The target was dihydrofolate reductase from Eubacteriales: MLSIIVAIAKNNVIGNDNKLIWHISEDLKRFKEITSGKTIVMGRKTFESLPGVLPNRKHIILTRDKNFKVNSECVEIIYDFDELLNKYKNSDDEVFIIGGGEIYKQLLPYSNKLYLTKINKDFDGDTYFPQINYNDFKIDYESDVITDEKSGLEYKFINLSRLS

The starting binder was a nanobody, numbered here sequentially along its chain: QVQLVESGGGLVQAGGSLRLSCAASGRGAGNVAIAWFRQAPGKEREFVAAVTTFGSTNYADSVKGRFTISRDNAKNTVFLQMNSLKPEDTAVYYCAASKWFGLQDNEDWYDYWGQGTQVTVSS

The two are predicted to dock like this:
Amino acid sequence: MLSIIVAIAKNNVIGNDNKLIWHISEDLKRFKEITSGKTIVMGRKTFESLPGVLPNRKHIILTRDKNFKVNSECVEIIYDFDELLNKYKNSDDEVFIIGGGEIYKQLLPYSNKLYLTKINKDFDGDTYFPQINYNDFKIDYESDVITDEKSGLEYKFINLSRLS
Amino acid sequence: QVQLVESGGGLVQAGGSLRLSCAASGRGAGNVAIAWFRQAPGKEREFVAAVTTFGSTNYADSVKGRFTISRDNAKNTVFLQMNSLKPEDTAVYYCAASKWFGLQDNEDWYDYWGQGTQVTVSS
Repeated sequence: MLSIIVAIAKNNVIGNDNKLIWHISEDLKRFKEITSGKTIVMGRKTFESLPGVLPNRKHIILTRDKNFKVNSECVEIIYDFDELLNKYKNSDDEVFIIGGGEIYKQLLPYSNKLYLTKINKDFDGDTYFPQINYNDFKIDYESDVITDEKSGLEYKFINLSRLS
Repeated sequence: QVQLVESGGGLVQAGGSLRLSCAASGRGAGNVAIAWFRQAPGKEREFVAAVTTFGSTNYADSVKGRFTISRDNAKNTVFLQMNSLKPEDTAVYYCAASKWFGLQDNEDWYDYWGQGTQVTVSS
């Protein structure tokens, strides 16, 4: 089963020049807790922006570059979008899409769950999350508005499941 | 726990060069992004450059073209080659590490910090 986890600005920005443009420590903690021991799916640029392989996670890199290789037991490379869907779309295992923007755009239609952090501020950025048709989803969980003490940013966590 | 030790600081004439080293050790040291930050007296700490284990880099605009960050993954050591040094580059230089995010220019993303090494550029 495919799930998306993402933090989104009010104007749908998710990044700028492969950098995160906000720091919310509870959002990082949420990412760690939800994806711990799970498989994470990402594009090549997102993988290369990581510090290294992330702890306690299997990494799937979706890329069309047949020459791209990574020598790690916790990394699998998938070169064909349909191969990813055939393997994981109807799997009992929950697989988390973590970006970037093109990967979110391609996989949003096939994703059963959305784990959103909605930040109540516009940001300048070069990468956007695709528009969500909220009529296709039910709300499984919605937090109160939370204020990040250090930055003063207001945000909430929202979990959505696709209506069948 | 990741531990970081800086070296290579010192006194240099304007226009000169220095090479800083950051040696990483401890559990997980082979999978951290390492960044350099610097703090001049009376100023806030500012980002200089960062590198991931994959060789991806990010530079502050003020050092682009003058500074080069590199790493030796076999030794878990990151280097900052500083060329064409200016008096404005005088600062304590800190290395910092993150297990979770690379290339970030905000110090809040880095969990592990070295003790710092002084760089002094004289006129």

The site ran across the target's loop from N18 to H23, its helical residues L28 and K32, and the stretch from F47 to R57, with K150 nearby. The binder's CDR2 lay against target residues F47 to G52, while CDR3 reached across the rest. All structures and binding effects described here were computed, not measured.

We began in CDR1, with N to F at position 31. The asparagine only grazed the target's P51, G52 and V53. Once this edit was introduced, the nanobody became a much weaker binder in the prediction. The mutant could not be placed with confidence, so there were no new contacts to interpret. Perhaps the ring was too bulky for this spot.

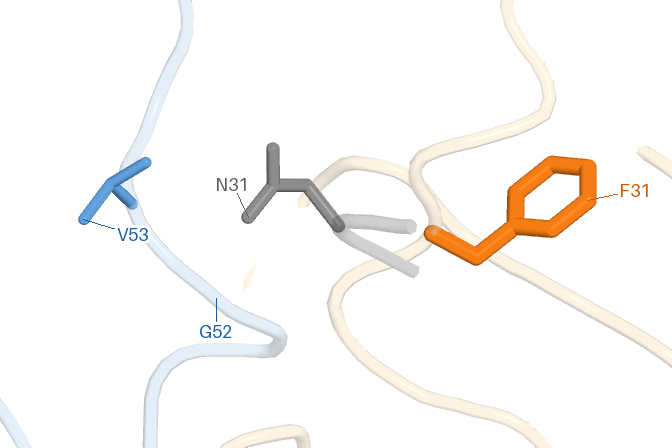
N to F at position 31, overlaid on the earlier pose beside target G52 and V53, with the old side chain gray, the new one orange and target residues blue. Only one of the repeated predictions is pictured each time, with dashes for its possible hydrogen bonds; only those that persist from model to model count as bonds in the text.

In CDR2 came F to R at position 54. The phenylalanine rested on the target's F47, E48, L50 and G52. Here the edit raised predicted binding, and the mutant became the running best. The arginine lay against target F47 and F68. A long, positively charged side chain can pair favorably with aromatic rings, which may explain the gain.

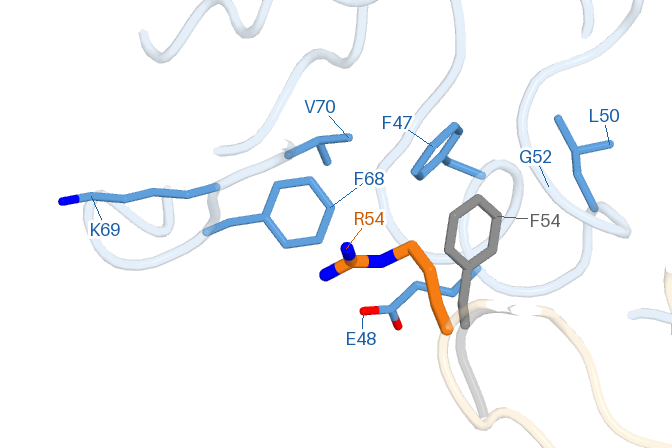
F to R at position 54, with target residues including F47, E48 and F68.

Then came D to Y at position 108, in CDR3. The aspartate touched the target's H23 and K150, forming a salt bridge with the lysine and a hydrogen bond from its own backbone to the histidine. Introducing this edit decreased the binder's predicted affinity. Tyrosine still touched both residues but made neither bond, suggesting that packing could not replace the charge pairing. The aspartate stayed.

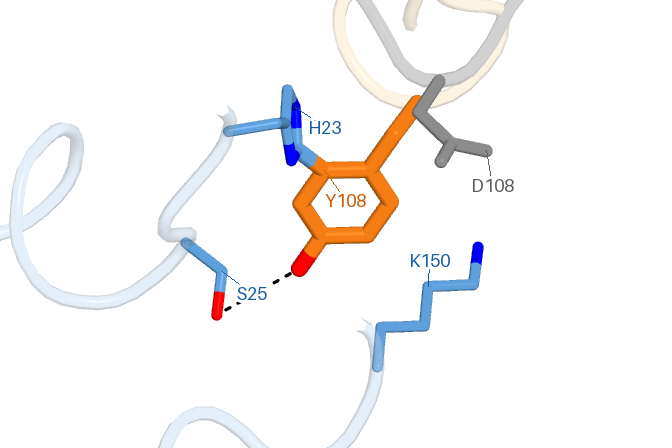
D to Y at position 108, with target H23, S25 and K150.

The next mutant carried Q to W at position 104, where the CDR3 glutamine hydrogen-bonded to the backbone of target L20. In comparison to the running best, it showed a large loss of predicted affinity and was dropped. Tryptophan leaned on L20 without that bond. The binder's G102 also lost its backbone bond to target S49, and its D108 lost hold of target H23. The bulky ring probably displaced the surrounding loop.

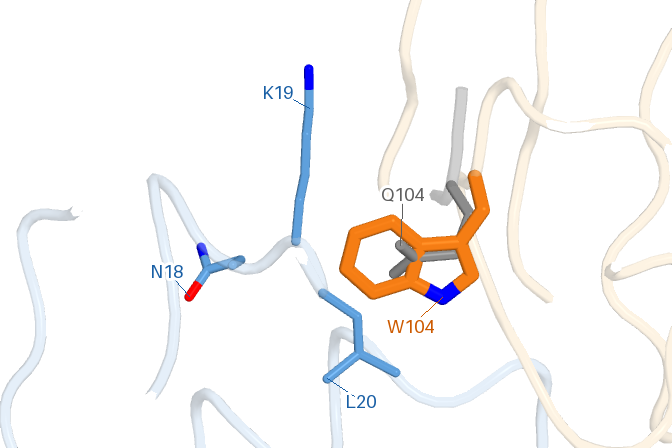
Q to W at position 104, with target N18, K19 and L20.

Also in CDR3 was W to L at position 100. This tryptophan lay against the target's K32, P55 and R57. Next to the running best, the mutant was predicted to bind far worse, and it was set aside. No reliable pose emerged. A broad ring can cover a proline and the long stems of lysine and arginine together, and leucine was probably too small to do so.

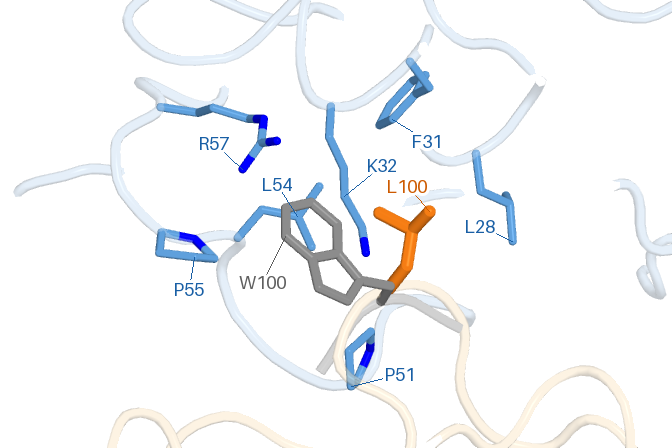
W to L at position 100, with target residues including K32, P55 and R57.

We returned to the aspartate that paired with target K150 and bonded to H23, with D to E at position 108. The modeled complex suggested that this edit did not appreciably change binding, so the running best stood. Glutamate kept both the salt bridge and the backbone hydrogen bond. Set beside the tyrosine result, this suggested that the negative charge mattered more than the exact length.

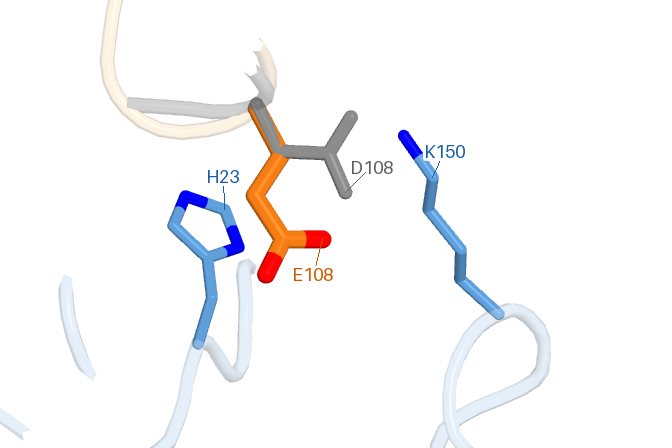
D to E at position 108, with target H23 and K150.

Next was N to M at position 31. In the running best, this asparagine now hydrogen-bonded to the backbone of target V53. With the edit in place, the nanobody became a far weaker binder by prediction, and the asparagine was retained. Methionine touched target P55 instead, while the binder's S56 lost its bond to the backbone of target E48. Both larger, nonpolar replacements had fared badly, so a small polar residue seemed to suit this edge.

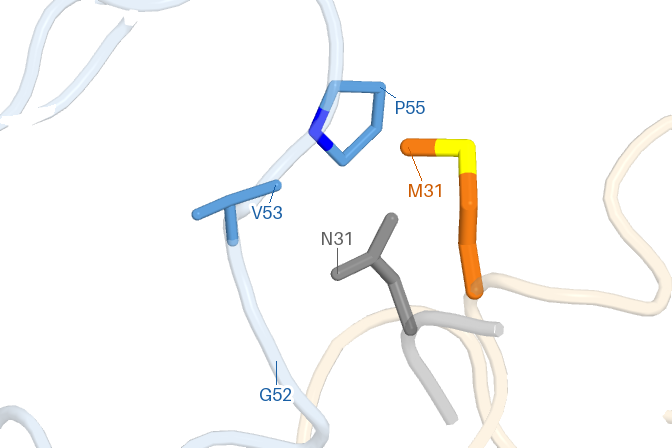
N to M at position 31, with target G52, V53 and P55.

Then came W to I at position 100, replacing the ring that rested on target K32, P55 and R57. Here the edit sharply lowered predicted binding and was discarded. As with leucine, the binder could not be confidently positioned. Hydrophobicity alone was apparently not enough, and the tryptophan's size or flat face was probably needed.

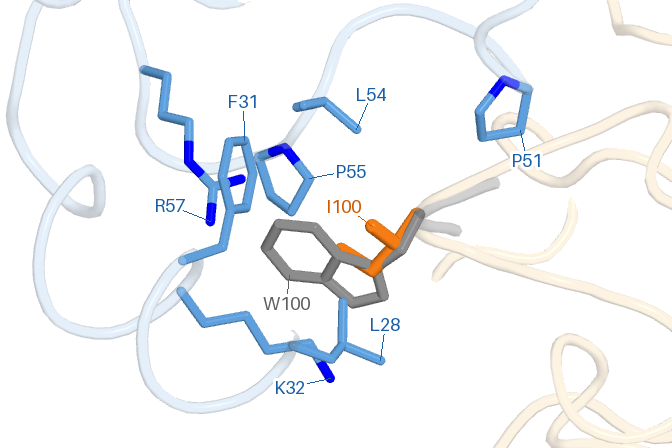
W to I at position 100, with target residues including K32, P55 and R57.

One mutant combined T to V at position 53 with K to E at position 99. The CDR2 threonine touched target P51 and G52 and bonded twice to the P51 backbone, through its own backbone and its side chain. The CDR3 lysine merely brushed target P51, L54 and P55. Introducing the pair left predicted affinity essentially unchanged, and neither was kept. Valine preserved the packing and the backbone bond, glutamate remained peripheral, and the binder's Q104 gained contact with target L20. The hydroxyl seemed dispensable, although the two edits could have offset each other.

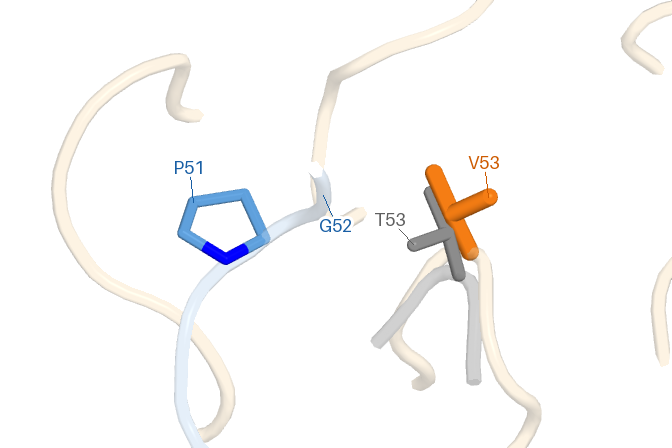
T to V at position 53, with target P51 and G52.

The same threonine, nestled against target P51 and G52, was then changed alone, T to F at position 53. In comparison to the running best, this mutant showed a loss of predicted affinity and went no further. The bond between the backbones survived, but the side-chain bond and the packing on both residues disappeared. The ring probably could not fit where a compact side chain had.

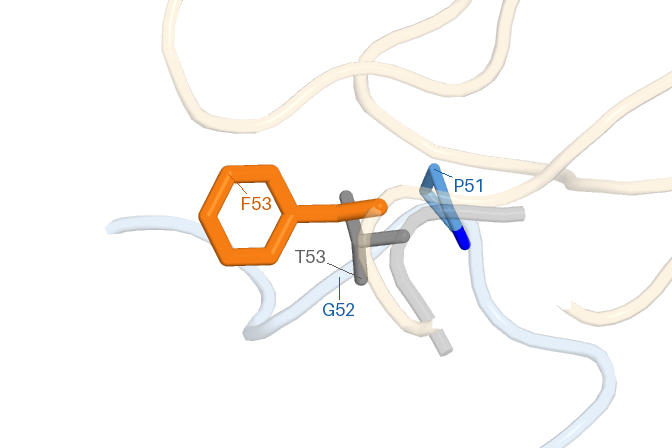
T to F at position 53, with target P51 and G52.

Back in CDR1 came V to L at position 32, where the valine hardly reached target P51. Next to the running best, the mutant was predicted to bind about equally well, so the valine stayed. Leucine made the same marginal contact, and the extra carbon apparently found nothing useful to touch.

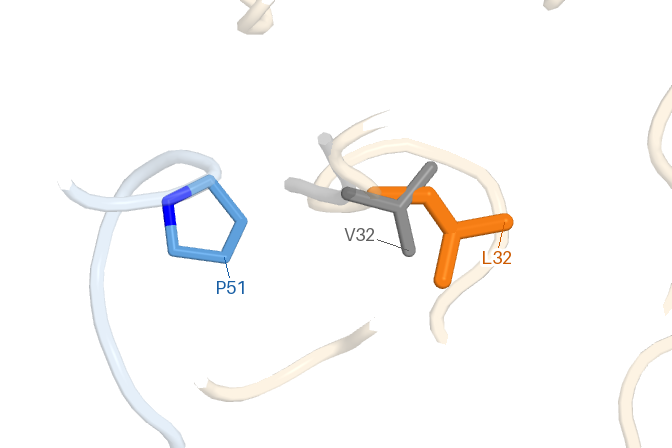
V to L at position 32, with target P51.

Next came T to I at position 53, again replacing the threonine that packed on target P51 and G52 and bonded to P51. The modeled complex suggested no real change in binding, and the edit was not adopted. Isoleucine kept the packing and the backbone bond, while the binder's W109 gained contact with target L28. Threonine, valine and isoleucine all branch at the beta carbon, and that shape seemed to matter more than the hydroxyl.

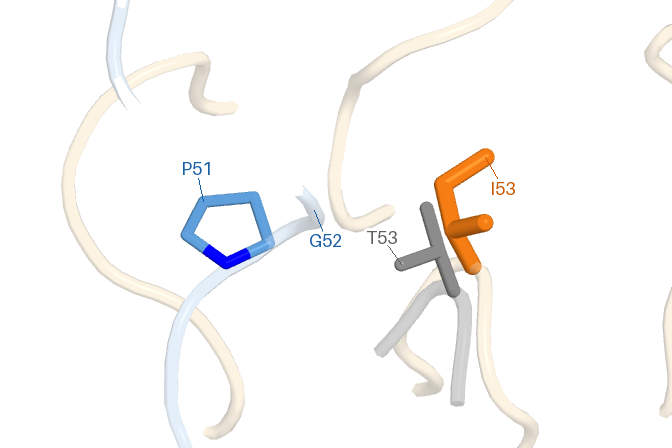
T to I at position 53, with target P51 and G52.

Next door was T to S at position 52, whose threonine touched target L50 and P51. Once this edit was made, the nanobody became a weaker predicted binder, so the threonine remained. Serine reached only P51. CDR3 gained contacts with target L20, L28 and L50, but the binder's G102 lost its bond to target S49, and its W109 left target W22. The missing methyl group may have helped seat the binder against L50.

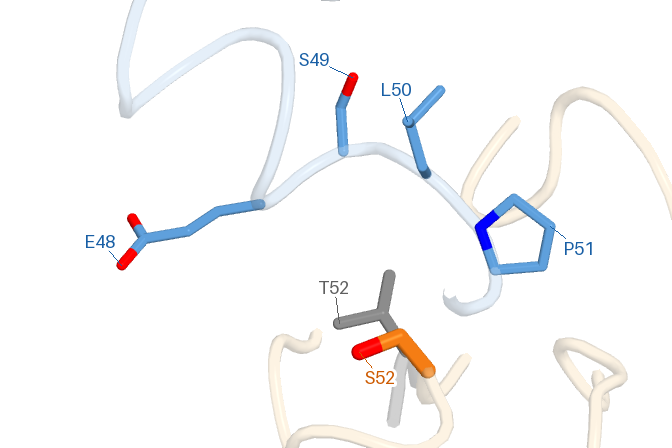
T to S at position 52, with target E48, S49, L50 and P51.

In CDR3 we came to W to F at position 109. This tryptophan lay on the target's L20, W22 and H23. Here the edit raised predicted binding, giving a new running best. Phenylalanine kept L20 and H23 and gave up W22. The contacts did not explain the gain, though a smaller ring may have fitted more easily against this loop.

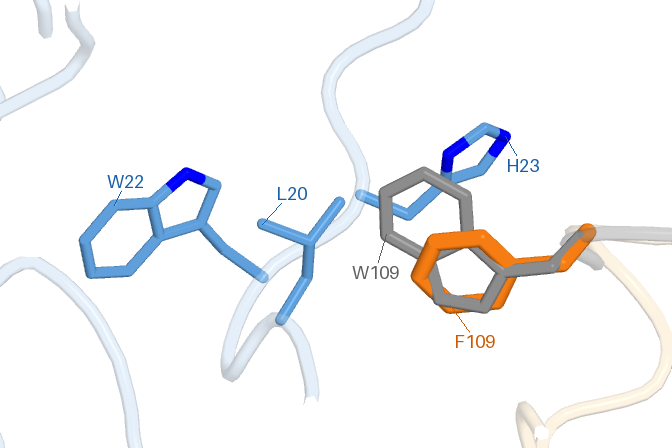
W to F at position 109, with target L20, W22 and H23.

Then came F to V at position 101, where the CDR3 phenylalanine touched target L20, H23 and L28. Introducing this edit increased predicted affinity, and it was carried forward. Valine touched only L28, and the binder's D108 lost its backbone bond to target H23. However, the binder's T52 gained a hydrogen bond to the backbone of target E48, along with packing on S49 and L50. Removing bulk from CDR3 may have let CDR2 settle closer.

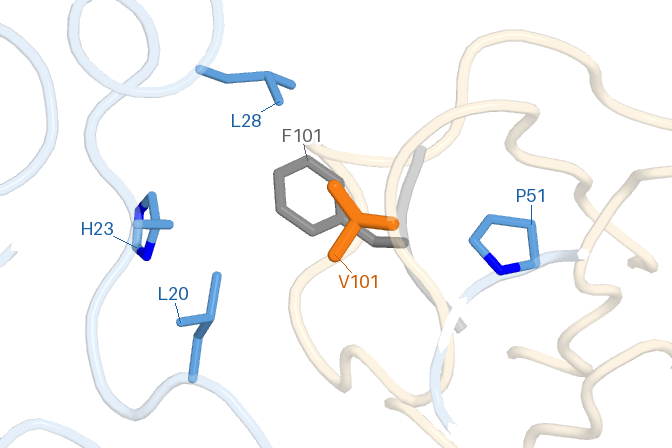
F to V at position 101, with target L20, H23, L28 and P51.

Another mutant joined K to R at position 99 with F to S at position 109. The lysine only skimmed target P51, L54 and P55, while the phenylalanine now rested on target H23 and L28. In comparison to the running best, the double mutant showed a gain in predicted affinity, and both edits were kept. Arginine stayed peripheral, but serine hydrogen-bonded to H23. The binder's Q104 also gained a bond to the backbone of target W22, and its D108 packed against H23. A small polar residue may have suited this loop, but neither edit was tested alone, so the credit could not be assigned.

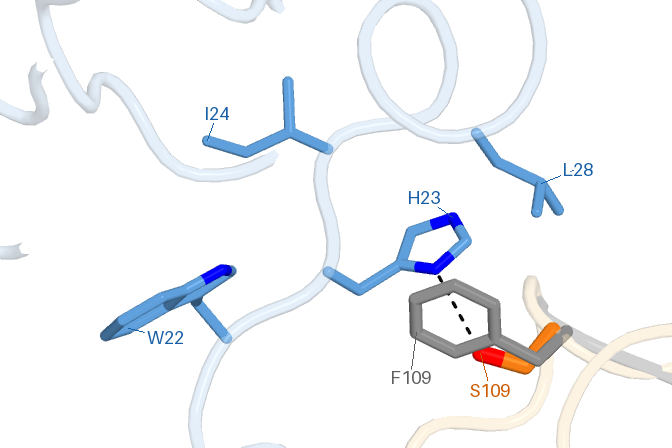
F to S at position 109, with target W22, H23, I24 and L28.

That mutant was the best design overall, with a confidently modeled interface and far better predicted binding than the start. It carried R54, R99, V101 and S109: QVQLVESGGGLVQAGGSLRLSCAASGRGAGNVAIAWFRQAPGKEREFVAAVTTRGSTNYADSVKGRFTISRDNAKNTVFLQMNSLKPEDTAVYYCAASRWVGLQDNEDSYDYWGQGTQVTVSS

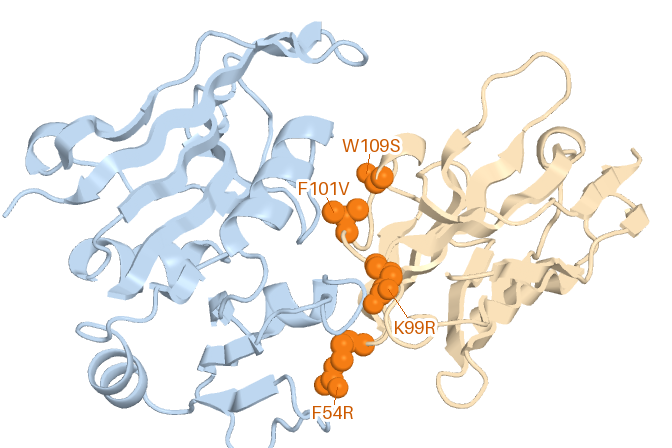
The final complex, with the target pale blue, the binder pale orange and the side chains that differ from the start as orange spheres.

So what did this target want? The predictions favored a tryptophan at binder position 100, against target K32, P55 and R57, and an acidic residue at 108, paired with target K150. They favored small or slender polar side chains for the exposed target backbone, with the binder's N31 at target V53 and its Q104 at target L20 and W22. In CDR2, they favored threonine at 52, a compact beta-branched residue at 53 against target P51 and G52, and arginine at 54 against target F47 and F68.

Near target L20, H23 and L28, the predictions favored less bulk: valine at binder position 101, and phenylalanine over tryptophan at 109, where serine together with R99 did better still. Binder positions 32 and 99 had little direct contact. The edits to avoid, by these predictions, were aromatic rings at 31, 53, 104 and 108, methionine at 31, serine at 52, and smaller aliphatic residues in place of W100.